# Fitting a nanobody to a bacterial DUF6673 domain-containing protein

The surface covered by this nanobody was mostly helical. Its target, a bacterial DUF6673 domain-containing protein, presented a stretch of aromatic and aliphatic side chains, bordered by acidic residues and a short loop. All structures and outcomes described here were predicted by computation, and none was measured in an experiment.

Target sequence: MKAINIEVNRTGFPVTLAGIEFFFDCSTEHIEKYESKYVEVENKLKELDETDSVESQKEALKLGYDVMLGEGAFNQLYEKVPDLLAWINAFFDLSSGIGQNVDEFKKEQEQKSNQLKSKYLSKKSKKKG

Starting nanobody: EVQLVESGGGLVQPGGSLTLSCAASGFTVSSYPTAWYRQAPGKKRELVAGIIISSLGAYMDSVKGRFTISRDNAKNSVYLQMNSLRAEDTAVYYCATIIIVDYQLKSVWGQGTLVTVSS

In silico complex, binder last:
Amino acid sequence: MKAINIEVNRTGFPVTLAGIEFFFDCSTEHIEKYESKYVEVENKLKELDETDSVESQKEALKLGYDVMLGEGAFNQLYEKVPDLLAWINAFFDLSSGIGQNVDEFKKEQEQKSNQLKSKYLSKKSKKKG
Amino acid sequence: EVQLVESGGGLVQPGGSLTLSCAASGFTVSSYPTAWYRQAPGKKRELVAGIIISSLGAYMDSVKGRFTISRDNAKNSVYLQMNSLRAEDTAVYYCATIIIVDYQLKSVWGQGTLVTVSS
Repeated sequence: MKAINIEVNRTGFPVTLAGIEFFFDCSTEHIEKYESKYVEVENKLKELDETDSVESQKEALKLGYDVMLGEGAFNQLYEKVPDLLAWINAFFDLSSGIGQNVDEFKKEQEQKSNQLKSKYLSKKSKKKG
Repeated sequence: EVQLVESGGGLVQPGGSLTLSCAASGFTVSSYPTAWYRQAPGKKRELVAGIIISSLGAYMDSVKGRFTISRDNAKNSVYLQMNSLRAEDTAVYYCATIIIVDYQLKSVWGQGTLVTVSS
């Protein structure tokens, strides 16, 4: 008997920062959990805003990076490049890049759905009573 | 329909002052990080100042002490106060904000406002 070897690909894309590779998961399950994390992040940022320190700004960046890339991501990144302004700058570029990729992914899924729907409707219109 | 619109650019002499404004529409700016970038002719775009939490700005070294970023929640706007302007500050200035759309952090950019510092 021969082994069955089927490749199953995760939905998402790689993200590389300062030579460190992360994976952004675009699965429905992951995106739904992502929403609940925004409420927690927003509340935490409000607390940090009241403290107004350099440490508070680093913690705010950590929350943002870890929401996008996973828990512990900012600590890895900052250890490699300990430069707060560099990570503020990269945060804007990262957010833009992830947003573009998610938008492209959504457009591709909508186009595939519309093509299937159009193909079904076309077959239905060719059937005359 | 999210949008950022910069204004306040113009021609000013060295040592002068300008206030740049960044008006947001389609979202509330008060809860989101905002930054000012600039791009001089033939140069790469560079971060000038950023505000992540409402009371603390971060600045590039060359503008620290001269520029101040601030946010006015009642006007849904972010400002860049530029004092002691120098010829090297001449650039198109852009504001950018990170917002949450469809469970993603996403950057929104304005079209830019020109600042010229010349005698």

Numbering ran sequentially along each chain, without an antibody scheme. Replacements were always in the binder, and each mutant was made from, and compared with, the best design so far.

## Ser55Asp

Binder Ser55, in CDR2, hydrogen-bonded to Asp52 in the target's loop. Ser55Asp gave a worse predicted binder and was dropped. No reliable bound arrangement emerged, but a carboxylate beside target Asp52 probably exchanged a hydrogen bond for repulsion.

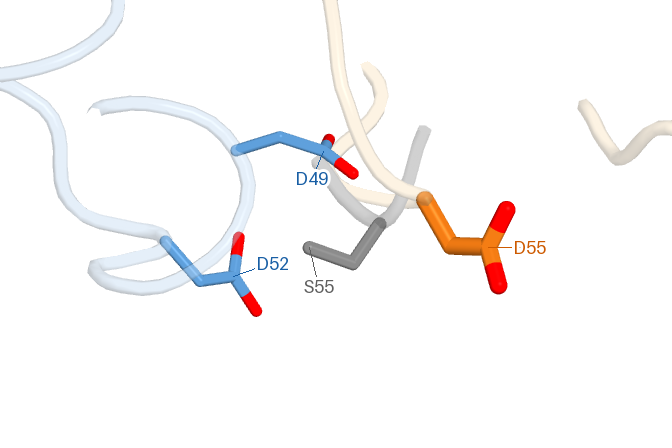
Ser55Asp laid onto the earlier design's pose, with the old side chain gray, the new one orange, and target Asp49 and Asp52 blue. Dashes in these pictures mark polar contacts in a single prediction; the text follows the consensus of the predictions, so the two can differ.

## Leu105Phe + Ser107Pro

In CDR3, Leu105 lay against target Tyr38, Met68 and Phe91, and Ser107 against target Ser96. This mutant was predicted to bind far more tightly and became the best design so far.

Phe105 kept leucine's partners and reached target Gly64 and Val67, while Pro107 covered target Ser95 and Ser96. Binder Lys106 lost its salt bridge to target Asp103. The ring plausibly filled a hydrophobic hollow and proline may have stiffened the loop, but their effects were not separated.

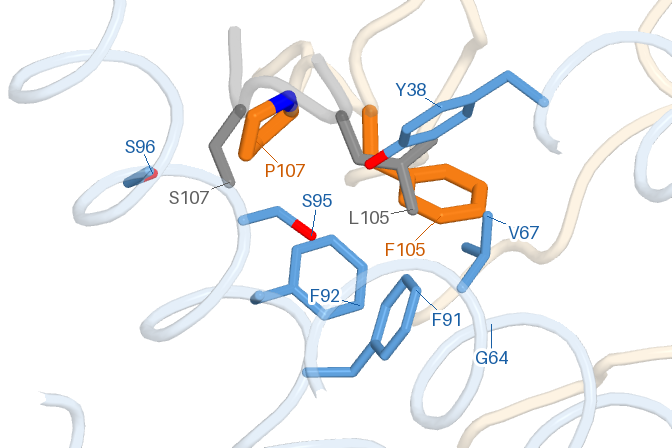
Leu105Phe + Ser107Pro with target Tyr38, Gly64, Val67, Phe91, Ser95 and Ser96.

## Gly57Tyr + Ile98Phe + Phe105Val

Gly57 in CDR2 grazed target Gln57. In CDR3, Ile98 rested on target Phe91 and Phe92, and Phe105 occupied the hollow beside target Tyr38. These replacements greatly reduced predicted affinity and were discarded.

The mutant could not be placed with confidence, so its contacts were unknown. Valine may have underfilled the hollow, or the new rings may have crowded the interface.

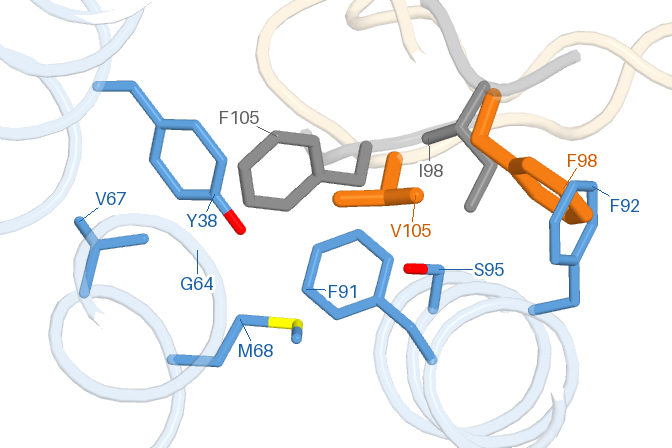
Ile98Phe + Phe105Val laid onto the earlier design's pose, with target Tyr38, Met68, Phe91 and Phe92.

## Ala35Leu + Ile52Leu + Ser55Lys

Ala35 in CDR1 touched target Phe92. In CDR2, Ile52 met target Gln57, Leu61 and Ile88, and Ser55 bonded to target Asp52 through both backbone and side chain. Put simply, the mutant was expected to stick less tightly, and it was not kept.

Leu35 added target Ile88, but Leu52 lost target Leu61, and Lys55 only brushed target Glu50. Losing the bonds to Asp52 was a likely cost, since lysine formed no salt bridge in return.

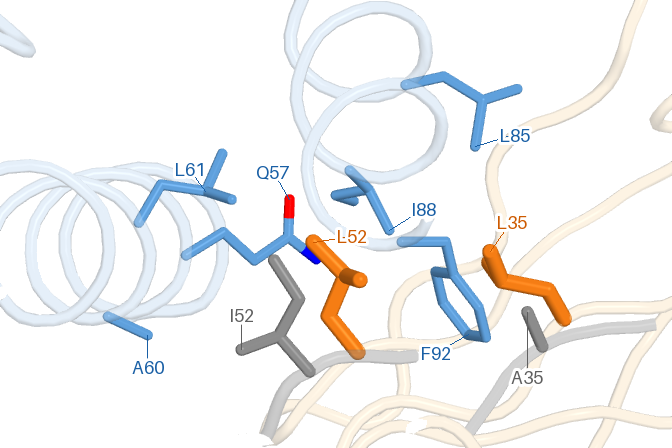
Ala35Leu + Ile52Leu with target Gln57, Leu61, Ile88 and Phe92.

## Leu56His

Leu56 in CDR2 lay along target Ser53, Val54 and Gln57, its backbone hydrogen-bonded to the last of these. Leu56His gave a better predicted binder and was carried forward.

Histidine retained the backbone bond and traded contact with target Val54 for Asp52. A polar ring probably suited this acidic loop better than leucine did.

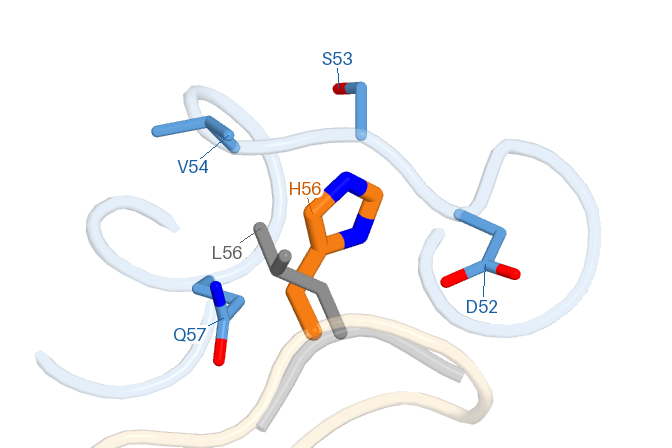
Leu56His with target Asp52, Ser53, Val54 and Gln57.

## Ser55Arg + Thr97Ile + Pro107Asn

Ser55 held target Asp52, Thr97 in CDR3 hardly reached target Phe92, and Pro107 sat on target Ser95 and Ser96. This mutant was modelled as binding less tightly than the best design so far, which stood.

Arg55 leaned on Asp52 without serine's hydrogen bonds, and Ile97 stayed peripheral. Asn107 bonded to target Ser95 and the Phe92 backbone, but apparently this did not repay the loss of serine, proline or both.

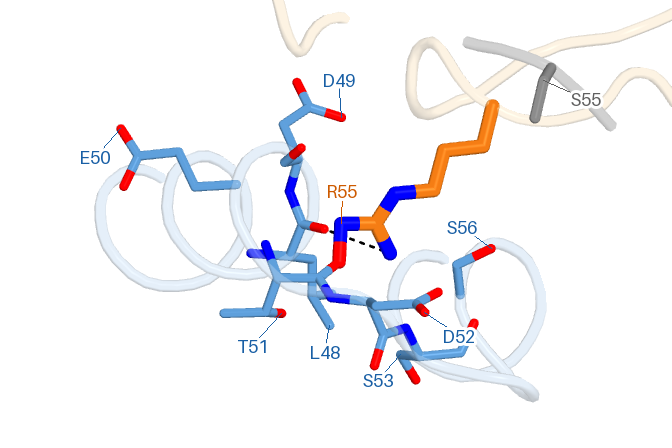
Ser55Arg with target Asp49, Glu50, Asp52 and Ser53.

## Ser31Arg + Ile100Val + Phe105Val

Ser31 in CDR1 touched target Leu45, Ile100 in CDR3 met target Tyr38 and Glu42, and Phe105 filled its hollow. The replacements sharply reduced computed affinity and were dropped.

No dependable complex was obtained. Shrinking both side chains beside target Tyr38 may have removed important packing, although the bulky arginine could also have interfered.

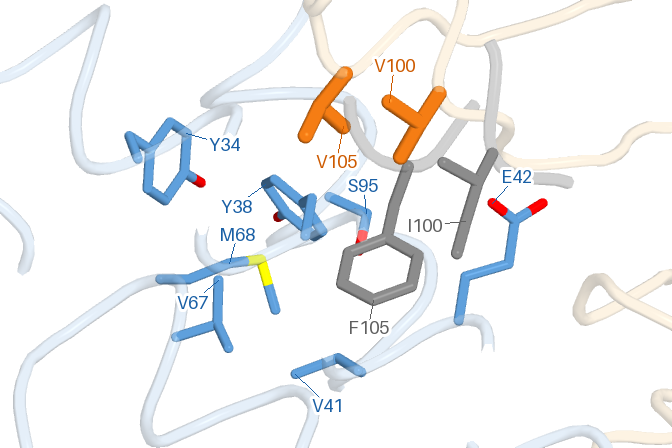
Ile100Val + Phe105Val with target Tyr38, Glu42, Val67 and Met68.

## Ser55Asp + Lys106Arg

Ser55 bonded to target Asp52, whereas binder Lys106 in CDR3 had no lasting partner. In short, the pair was predicted to loosen the nanobody's hold, and it was set aside.

Arg106 formed a salt bridge with target Asp103, but Asp55 made no stable contact, and binder Ser54 lost its backbone bond to target Asp49. Aspartate was the likelier cause, having already fared worse alone.

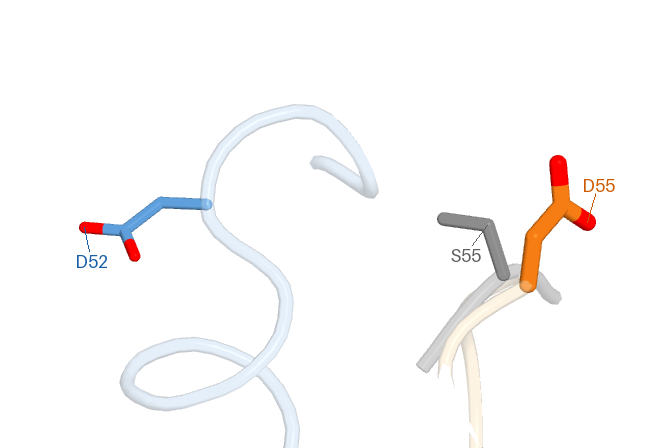
Ser55Asp with target Asp52.

## Ser31Gln + Ser55Leu + Ala58Tyr

Ser31 touched target Leu45, Ser55 held target Asp52, and Ala58 in CDR2 met target Leu85. The result was a worse predicted binder, which was not kept.

Gln31 shifted to target Lys46, and Tyr58 spread across target Gln57, Leu84, Leu85 and Ile88. However, Leu55 gave up the bonds to Asp52, and binder Ser54 released target Asp49. These polar losses may have outweighed the broader packing.

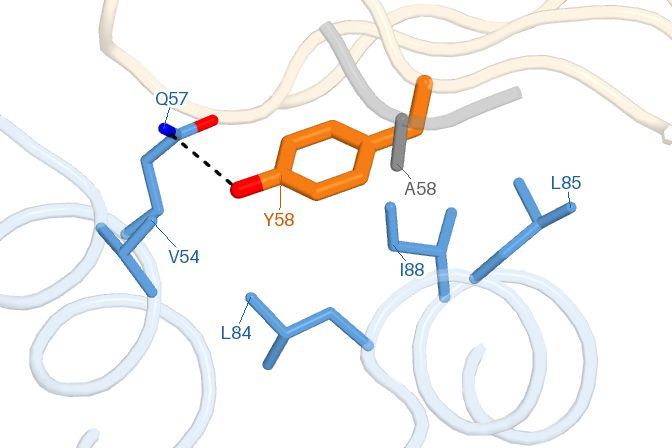
Ala58Tyr with target Gln57, Leu84, Leu85 and Ile88.

## Pro33Leu + Ile52Leu + Ile53Val

Pro33 in CDR1 only skimmed target Phe92. In CDR2, Ile52 met target Leu61 and Ile88, and Ile53 lay among target Asp49, Asp52, Ser56 and Gln57. This mutant was predicted to bind more tightly and became the best design so far.

Leu33 reached target Ile88, Phe91 and Phe92, Leu52 added target Ala60, and Val53 settled against target Leu45, Leu48, Asp49 and Ala60. Binder Tyr32 gained hydrogen bonds to the target backbone at Ala60 and Gly64. Better matching of nonpolar surfaces probably helped, though no single replacement could be credited.

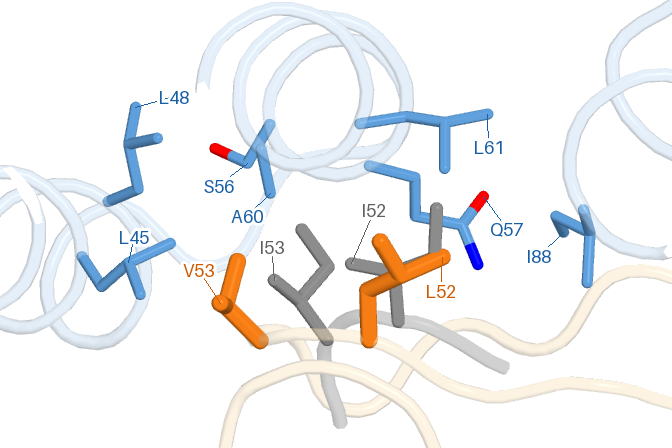
Ile52Leu + Ile53Val with target Leu45, Leu48, Ala60, Leu61 and Ile88.

## Ala58Leu + Tyr103Gly

Ala58 now made only glancing contact with target Gln57, Leu84, Leu85 and Ile88, while Tyr103 in CDR3 rested on target Glu35 and Tyr38. The replacements were roughly neutral for predicted affinity and were not adopted.

Leu58 pressed against Gln57, Leu84 and Ile88, whereas Gly103 surrendered most of tyrosine's contact. Gain and loss may have cancelled, or neither mattered much.

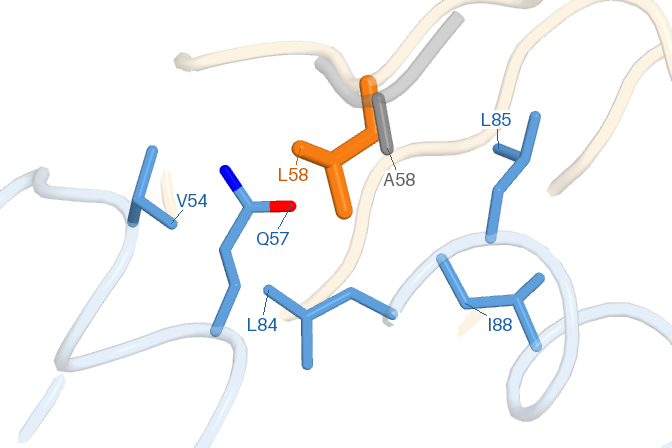
Ala58Leu with target Gln57, Leu84, Leu85 and Ile88.

## Tyr59Phe + Gln104Leu + Phe105Val

Tyr59 in CDR2 grazed target Leu85, and Gln104 in CDR3 lay loosely near target Val102. Phe105 contacted target Tyr38, Gly64, Val67, Met68 and Phe91. Put simply, the mutant was expected to stick less tightly, and it was dropped.

Phe59 remained marginal and Leu104 settled on Val102, but Val105 reached only target Tyr34 and Tyr38. Binder His56 also lost its backbone bond to target Gln57. Vacating the hollow was a likely cost, consistent with the earlier mutants containing Phe105Val.

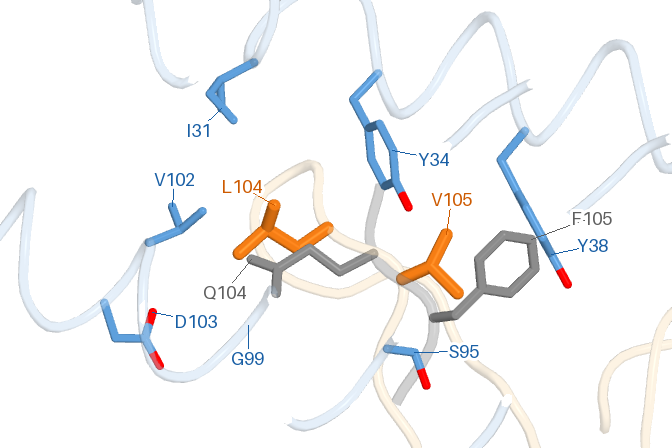
Gln104Leu + Phe105Val with target Tyr34, Tyr38 and Val102.

## His56Thr + Thr97Leu + Lys106Arg

His56 covered target Asp52, Ser53 and Val54, with a backbone bond to target Gln57. Thr97 skimmed target Phe92, and binder Lys106 lacked a steady partner. The prediction was essentially no change in binding, so the best design so far stood.

Thr56 preserved the loop contacts and hydrogen-bonded to Asp52, Leu97 stayed peripheral, and Arg106 paired with target Asp103. The contacts did not explain why these added bonds brought no gain.

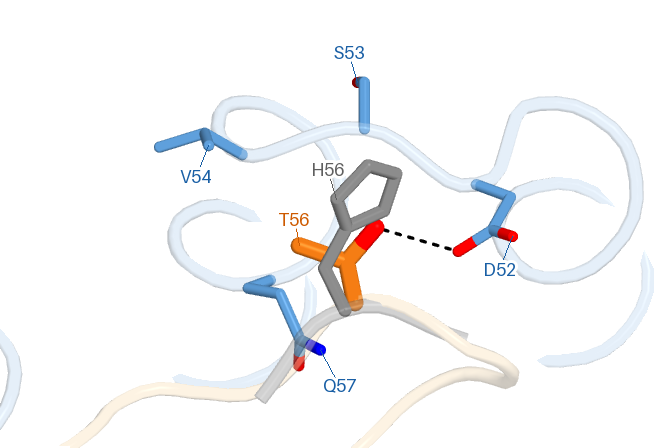
His56Thr with target Asp52, Ser53, Val54 and Gln57.

## Lys106Arg

Binder Lys106, still without a persistent contact, was next replaced alone. The mutant was computed to bind about as tightly as the best design so far and was not kept.

Arg106 touched target Gly99 and formed a salt bridge with target Asp103, but also approached the target's own Lys106. Repulsion, or the cost of shedding water, may have offset the attraction.

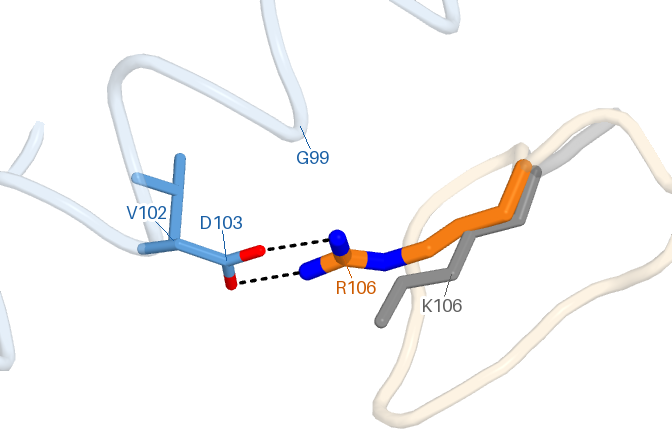
Binder Lys106Arg with target Gly99, Val102 and Asp103.

## Ser55Ala + Gly57His

Ser55 hydrogen-bonded to target Asp52, and Gly57 lightly touched target Gln57. These replacements greatly reduced predicted affinity and were discarded.

His57 bonded to Asp52, but Ala55 merely brushed target Glu50, and binder Tyr32 lost its hold on target Leu45 and Ala60. Removing the hydroxyl, adding bulk at the glycine, or both may have disturbed the fit beyond CDR2.

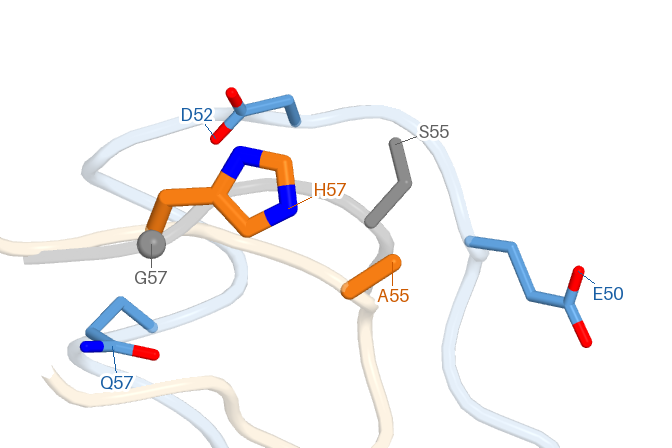
Ser55Ala + Gly57His with target Glu50, Asp52 and Gln57.

## Ser54Gly + Gln104Leu + Lys106Arg

Ser54 in CDR2 rested on target Asp52, Gln104 hovered near target Val102, and binder Lys106 remained unpaired. In plain terms, the mutant was predicted to stick more tightly, and all three replacements were kept.

The Gly54 backbone bonded to target Asp49, and the backbones of binder Leu52 and Val53 bonded to target Gln57. Leu104 met Val102, and Arg106 paired with target Asp103. Because Lys106Arg alone was neutral, the gain probably involved glycine's backbone freedom, leucine's packing or the combination.

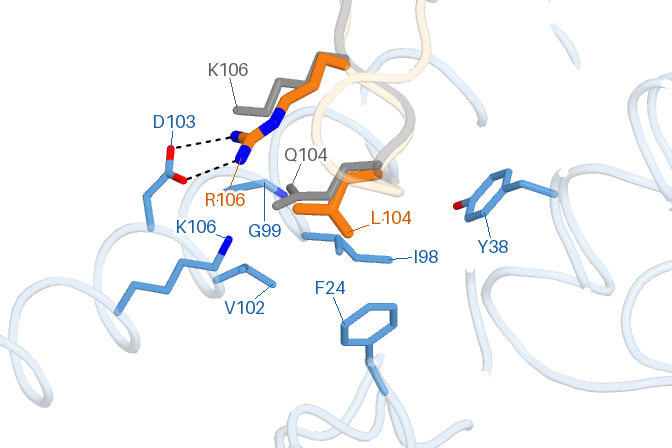
Gln104Leu + Lys106Arg with target Gly99, Val102, Asp103 and Lys106.

## The resulting design

The best design overall was predicted to bind far better than the start, and its interface was modelled with confidence. It carried Pro33Leu + Ile52Leu + Ile53Val + Ser54Gly + Leu56His + Gln104Leu + Leu105Phe + Lys106Arg + Ser107Pro.

Final nanobody: EVQLVESGGGLVQPGGSLTLSCAASGFTVSSYLTAWYRQAPGKKRELVAGILVGSHGAYMDSVKGRFTISRDNAKNSVYLQMNSLRAEDTAVYYCATIIIVDYLFRPVWGQGTLVTVSS

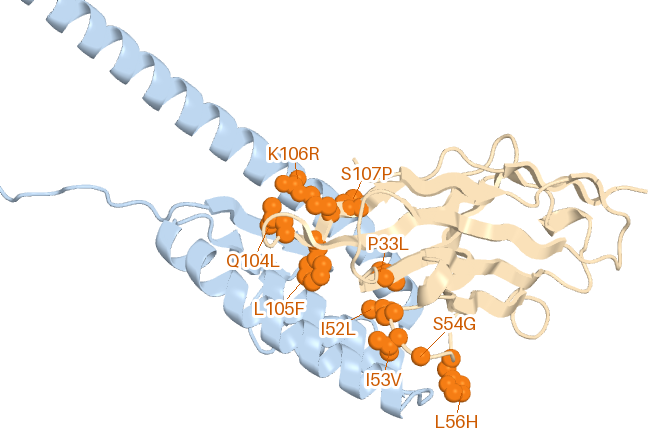
The final complex, with the target pale blue, the binder pale orange and side chains that differ from the start as orange spheres.

## What this target wanted from a binder

Across the helices, the predictions favored hydrophobic packing: phenylalanine at binder position 105 among target Tyr38, Val67, Met68 and Phe91, and aliphatic side chains at 33, 35 and 98 around target Phe92. Binder Leu52, Val53, Leu104 and Pro107 extended this cover, though each arrived with other replacements. Binder Tyr32 and framework Tyr37 added hydrogen bonds, to the target backbone and target Asn89 respectively.

At the acidic edge, the predictions favored small or polar binder residues: Gly54 beside target Asp49, Ser55 bonded to target Asp52, and histidine, or perhaps threonine, at 56.

The changes to avoid were replacing Ser55 and shrinking Phe105 to valine, since every mutant with either had lower predicted affinity, although only Ser55Asp was examined alone. Extra bulk at binder position 58 or 97 brought no evident benefit, and neither did a salt bridge from position 106 by itself.